# Mutating a minibinder against a phage gp6-like head-tail connector protein

The target is a phage gp6-like head-tail connector protein from Paenibacillaceae.

Target sequence: MAILTSNELIGFYAEFASWEPSRLGPVILRANVYVEGQVTVPDPVPLELKLAVAMVVKDMAQDRRLSSTKQGDYQETFSYVSNDPKVEGILNKYRKNRGQKLWMI

Starting binder sequence: SEFDEAWVDLMLRMLPRLGEEALEGMLEARQRFARRFVARMRREMPRGMSEEEYEREFERADRALDEAQRERFREELEERRRQ

Computed backbone of the complex, before any changes:
């Protein structure tokens, strides 16, 4: 189950209400996968984690390498990494292995 | 938009103070407002509105939405303070 849906995104960034689903869907998918790969998602999904995904969507939507029609699927960014401290601060609370001690024997 | 950015920043600051339920209600209202506005504009601009006119109407509606949401936010904070 995705962390953030398009309806939820619009509550954070109303500007996306005017985007066509075919344009917006891939960006939302990439943002959800980016976050899901890094965190253990609680059930129910915390609102702050939805906020983090929304901020990633906004960042990806502004990235010319991801949004350019010449460079869309052909030149995807392999190594997209958010540099937003607000995003990282939220993700750190939910990181996979958070609180795991190094039990190397 | 810059109004959306300011709204997201406000959400982050107020989440610990108001809790998820209050903020979710505000988000749902914002979702409905924005979708209805865009759907209406797309249906009612078939012939005469230029791209510039559309952008101005959208910006005006987005600003009005932000003002209304900030007003509701202030009301919710005051209501919780009274309780």
């Amino acid at each position: 189950m995705a962390i953030l849906t398009s309806n939820e995104l619009i509550g954070f960034y109303a500007e996306f209400a005017s985007w066509e689903p075919s344009r917006l869907g891939p960006v939302i998918l990439r943002a959800n996968v980016y976050v899901e790969g890094q965190v253990t998602v609680p059930d129910p999904v915390p609102l702050e984690l939805k906020l983090a995904v929304a901020m990633v969507v906004k960042d990806m939507a502004q990235d010319r390498r991801l949004s350019s029609t010449k460079q869309g699927d052909y030149q995807e960014t392999f190594s997209y990494v958010s540099n937003d401290p607000k995003v990282e601060g939220i993700l750190n609370k939910y990181r996979k292995n958070r609180g795991q001690k190094l039990w190397m024997i | 938009s810059e109004f959306d950015e300011a709204w997201v920043d406000l959400m982050l600051r107020m989440l610990p103070r108001l809790g998820e339920e209050a903020l979710e209600g505000m988000l749902e209202a914002r979702q409905r407002f924005a979708r209805r506005f865009v759907a209406r504009m797309r249906r009612e601009m078939p012939r005469g509105m230029s791209e510039e006119e559309y952008e101005r109407e959208f910006e005006r509606a987005d600003r009005a939405l932000d003002e209304a949401q900030r007003e509701r936010f202030r009301e919710e904070l005051e209501e919780r303070r009274r309780q």

All structures and changes in binding described here are computed, not measured.

## Step 1: Leu27Glu + Arg80Ala

In binder helix 2, Leu27 rests against target Gly11, Phe12 and Leu47; Arg80, in helix 3, has no stable contact. Per the model, the pair probably lowers affinity sharply. No reliable bound arrangement emerges, and the starting design remains the baseline. Burying a carboxylate against nonpolar residues is a likely cause, although neither mutation is tested alone.

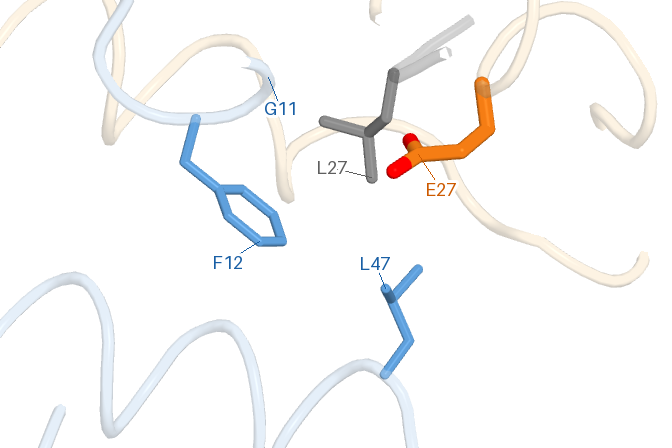
Leu27Glu, overlaid on the earlier pose, with target Gly11, Phe12 and Leu47 (old side chain gray, new orange, target blue). Throughout, dashed lines are the polar contacts of just the one model drawn; only those that persist from model to model count as bonds in the text.

## Step 2: Met11Leu + Gln31Gly

Binder Met11, in helix 1, contacts target Phe12 and Leu51, while Gln31, in helix 2, lies against target Asn7 and hydrogen-bonds to its backbone. The double substitution is predicted to enhance affinity and becomes the baseline. Leu11 keeps the Phe12 contact, and Gly31 only grazes target Ile10 and Gly11. Binder Arg35 takes over the packing and backbone bond at Asn7. Removing the glutamine may let the helix settle closer, but either mutation could be responsible.

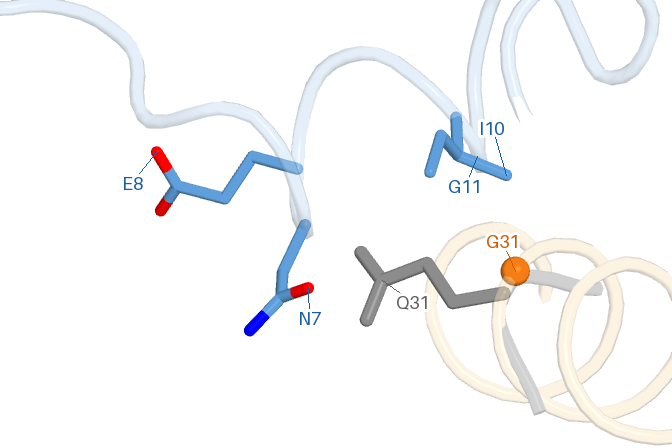
Gln31Gly with target Asn7, Glu8, Ile10 and Gly11.

## Step 3: Glu5Asp

Binder Glu5, in helix 1, only brushes target Tyr13 and Lys58. Predicted binding, given Glu5Asp, stays level, and the baseline stands. Aspartate keeps the charge and the same faint contacts, so side-chain length appears unimportant here.

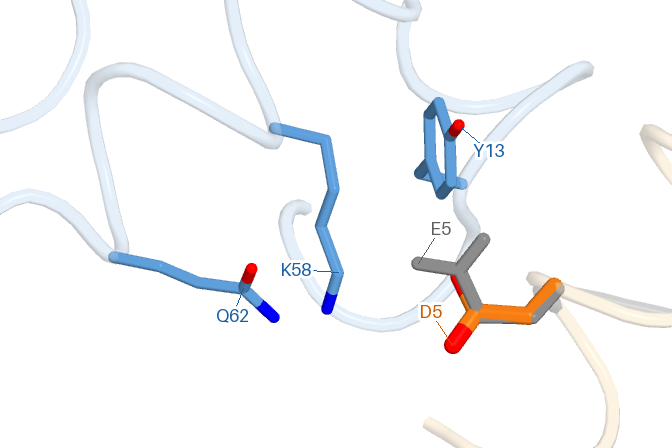
Glu5Asp with target Tyr13, Lys58 and Gln62.

## Step 4: Arg35Asn

Binder Arg35, in helix 2, hydrogen-bonds to the backbone of target Asn7 and lies against Asn7 and Ile10. Per the model, Arg35Asn probably does not alter affinity, and it is not adopted. The shorter asparagine hardly reaches Asn7, Ile10 or Ala17, suggesting that the arginine's contacts contribute little.

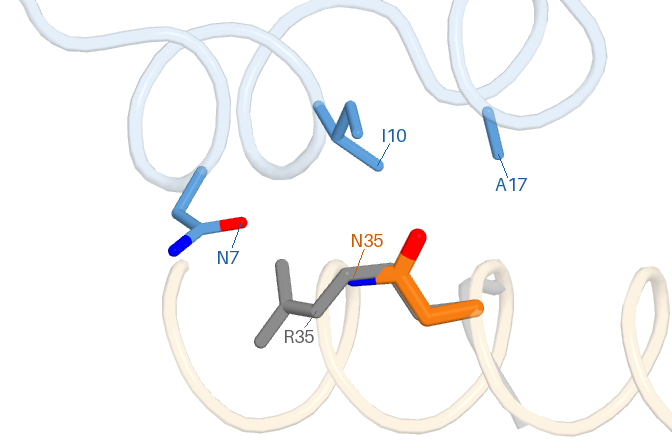
Arg35Asn with target Asn7, Ile10 and Ala17.

## Step 5: Trp7Asn + Gly31Leu

Binder Trp7, in helix 1, covers part of target Phe12 and hydrogen-bonds to the Gly11 backbone; Gly31 skims target Ile10 and Gly11. The substitutions are predicted to reduce affinity greatly and are discarded. The new Asn7 of the binder scarcely meets Phe12, while Leu31 presses on target Asn7 and Ile10. Binder Asp4 and Arg35 lose bonds to the target backbone. Loss of the large indole ring, crowding at position 31, or both could explain the result.

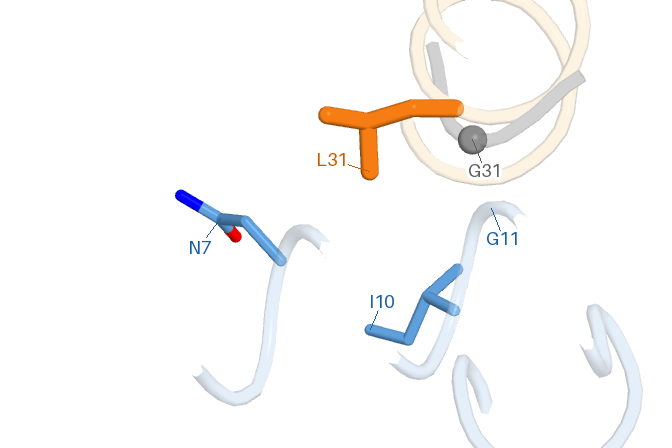
Gly31Leu with target Asn7, Ile10 and Gly11.

## Step 6: Glu24Gln

Binder Glu24, in helix 2, leans on target Leu47. With Glu24Gln, predicted binding holds steady, leaving the baseline unchanged. Glutamine touches Leu47 only lightly, so neither the charge nor close packing seems essential here.

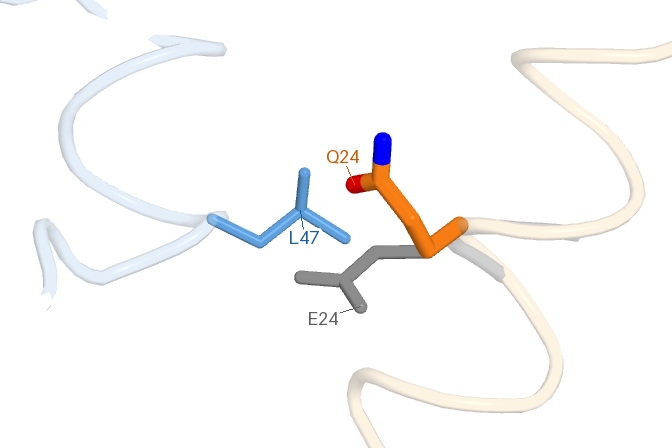
Glu24Gln with target Leu47.

## Step 7: Leu15Lys + Arg30Phe

Binder Leu15, in helix 1, contacts target Glu48, and Arg30, in helix 2, contacts target Gly11. Per the model, the pair probably lowers affinity substantially, and it is rejected. Lys15 forms no lasting contact, despite the nearby acid, and Phe30 only grazes Gly11. Binder Asp4 gains a salt bridge to target Lys58, but Ser1 and Asp4 lose their bonds to target Glu15, and Val8 shifts from target Met55 to Leu51. Helix 1 appears displaced, possibly because lysine cannot replace leucine's hydrophobic packing, though Phe30 may contribute.

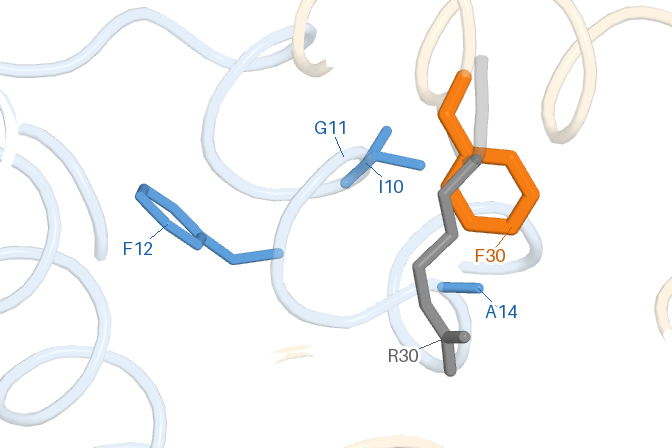
Arg30Phe with target Ile10, Gly11, Phe12 and Ala14.

## Step 8: Leu15Phe + Glu20Tyr

Binder Leu15 sits against target Glu48, while Glu20, in helix 2, contacts target Leu47 and hydrogen-bonds to its backbone. The two substitutions are predicted to reduce affinity severely, so the baseline stays. The variant has no dependable pose to inspect. Two aromatic rings may overcrowd the start of the target helix carrying Leu47.

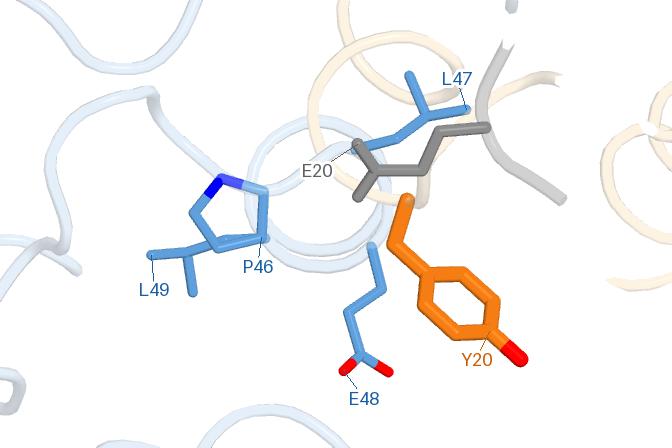
Glu20Tyr, overlaid on the earlier pose, with target Pro46, Leu47, Glu48 and Leu49.

## Step 9: Glu5Asp + Leu27Ala

Binder Glu5 lies loosely beside target Tyr13 and Lys58, and Leu27 contacts target Gly11, Phe12 and Leu47. Predicted binding, given both mutations, rises, and both enter the baseline. Ala27 keeps Gly11 and Phe12 but releases Leu47. Binder Leu11 now reaches target Leu51, while Leu12 leaves target Lys86. Because Glu5Asp alone is neutral, Leu27Ala likely supplies the gain. A methyl group may fit this patch more snugly than leucine, without the charge introduced in step 1.

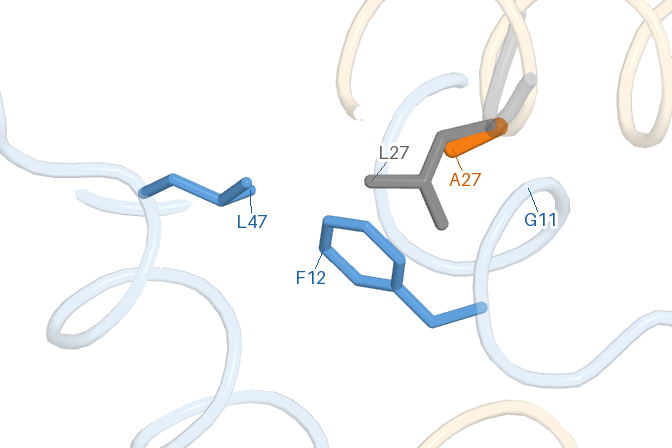
Leu27Ala with target Gly11, Phe12 and Leu47.

## Step 10: Leu23Phe

Binder Leu23, in helix 2, makes a hydrophobic contact with target Leu47. Per the model, Leu23Phe probably lowers affinity by a wide margin, and leucine is retained. Phe23 still meets Leu47, as binder Leu15 now does, so the contacts alone do not explain the loss. The rigid ring may fit poorly in a space suited to leucine.

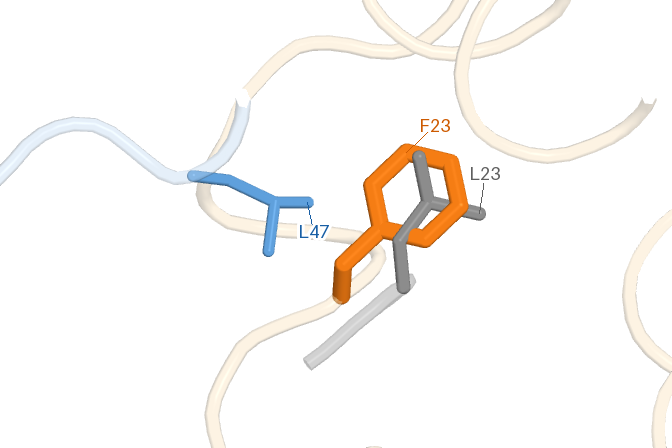
Leu23Phe with target Leu47.

## Step 11: Ser1Thr + Glu20Tyr

Binder Ser1, at the N-terminus, hydrogen-bonds through its backbone to target Glu15; Glu20 contacts target Leu47 and bonds to its backbone. This combination is predicted to reduce affinity and is set aside. Both hydrogen bonds survive, and Tyr20 adds packing on target Pro46, but the salt bridge from binder Asp9 to target Lys86 disappears. Tyrosine is the stronger suspect, since it also features in step 8, although it is never tested alone.

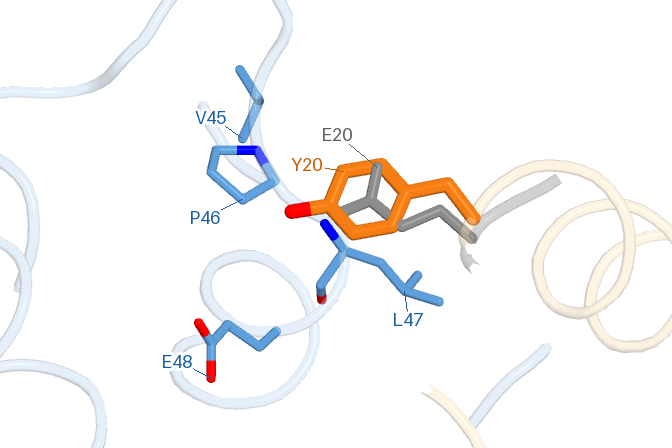
Glu20Tyr with target Val45, Pro46, Leu47 and Glu48.

## Step 12: Val38Gln + Phe58Met

Binder Val38, in helix 2, contacts target Ala17 and Ser18, and Phe58, in helix 3, contacts target Ala14 and Glu15. Predicted binding with this pair stays level, and neither mutation is kept. Gln38 preserves valine's contacts, Met58 has no persistent partner, and binder Arg42 gains a bond to the Ala17 backbone. This edge of the interface seems tolerant, though opposing effects could cancel.

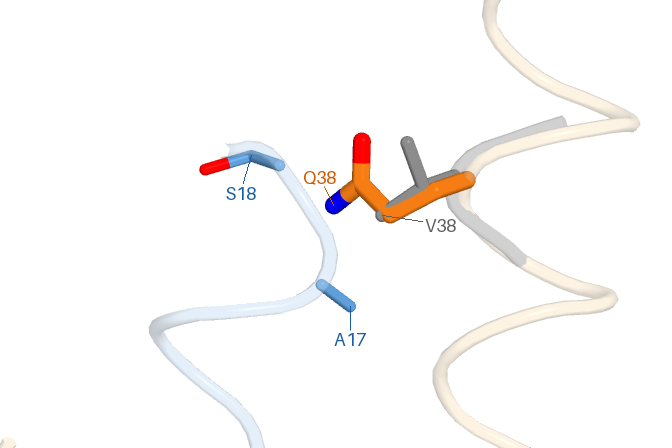
Val38Gln with target Ala17 and Ser18.

## Step 13: Asp66Phe

Binder Asp66, in helix 3, has no consistent contact with the target. Per the model, Asp66Phe probably boosts affinity, and it joins the baseline. Phe66 also stays clear of the target, so contacts do not explain the gain. Phenylalanine, which suits helices better than aspartate, might stabilize the binder's own fold.

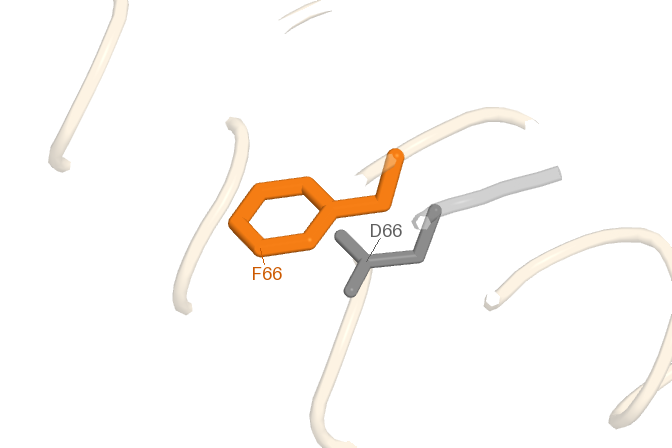
Asp66Phe, with no target residue close enough to be drawn.

## Step 14: Arg30His

In this baseline, binder Arg30 only skims target Gly11 and Ala14. The Arg30His substitution is predicted to be neutral for affinity and is not carried forward. His30 lightly touches the same residues and Ile10. Arginine's length and charge therefore seem dispensable in this setting.

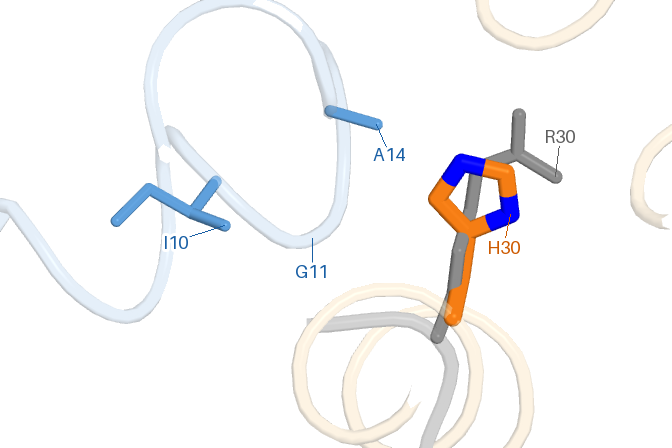
Arg30His with target Ile10, Gly11 and Ala14.

## Step 15: Val8Leu + Gly31Asn

Binder Val8, in helix 1, nestles against target Phe12, Tyr13 and Met55, while Gly31 just brushes target Ile10 and Gly11. Predicted binding, given the pair, drops, and the baseline holds. Leu8 additionally reaches target Leu51, and Asn31 hydrogen-bonds to target Asn7 and contacts Ile10. However, binder Asp4 loses its bonds to the backbone of target Ala14 and Glu15. Added bulk at either position may pry helix 1 away from that anchor.

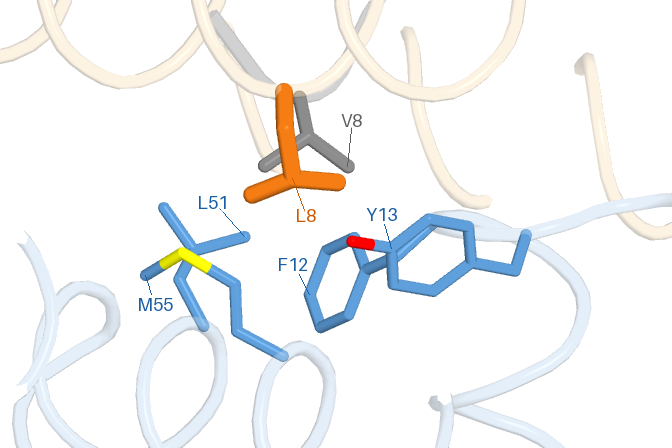
Val8Leu with target Phe12, Tyr13, Leu51 and Met55.

## Step 16: Leu23Ala

Binder Leu23 lies against target Leu47. Per the model, Leu23Ala probably lowers affinity steeply, and it is rejected. Alanine hardly reaches Leu47, and binder Asp4 loses its packing on target Ala14; a new bond from binder Arg30 to the target Phe12 backbone evidently does not compensate. Together with step 10, this suggests that position 23 needs a hydrophobic side chain of about leucine's size.

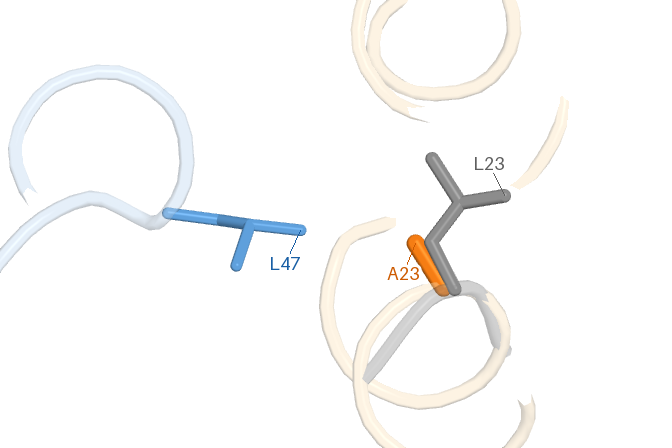
Leu23Ala with target Leu47.

## The final design and what the target favors

The best design carries Glu5Asp + Met11Leu + Leu27Ala + Gln31Gly + Asp66Phe. It has a confidently modelled interface and is predicted to bind far better than the starting design.

Final binder sequence: SEFDDAWVDLLLRMLPRLGEEALEGMAEARGRFARRFVARMRREMPRGMSEEEYEREFERADRALFEAQRERFREELEERRRQ

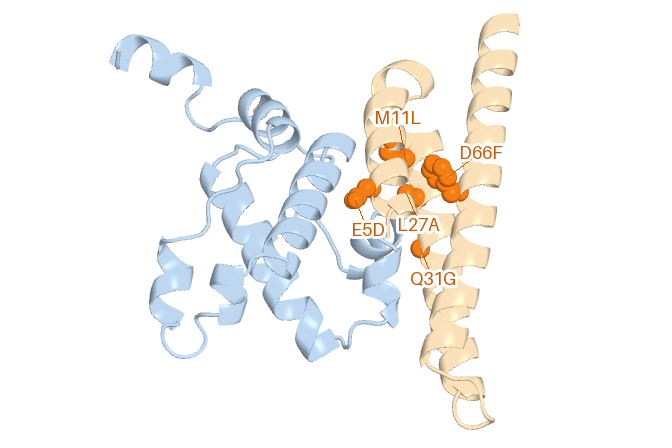
The final complex, with the target pale blue, the binder pale orange and side chains that differ from the start as orange spheres.

The predictions favor a closely fitted hydrophobic core. Binder Trp7, Val8, Leu11 and Leu12 cover the surface formed by target Phe12, Tyr13, Leu51 and Met55, while Leu15 and Leu23 meet target Leu47. The clearest preferences are leucine at binder position 23 and a small nonpolar residue at 27, facing target Phe12. Glycine at 31 also looks favorable, though only from paired mutations.

Polar contacts frame this core. Binder Asp4 bonds to the backbone of target Ala14 and Glu15, Glu20 to that of target Leu47, and Arg42 to that of target Ser18, with a salt bridge to the target's own Glu20. Binder positions 5, 24, 30 and 35 accept the polar replacements tried, and phenylalanine is favored at 66, away from the interface.

The models argue against shrinking or enlarging binder Leu23. Less certainly, they disfavor charge at 15 or 27, aromatic rings at 15 or 20, added bulk at 8 or 31, and removing Trp7. Extra contacts alone do not improve predicted affinity, particularly when existing anchors are lost.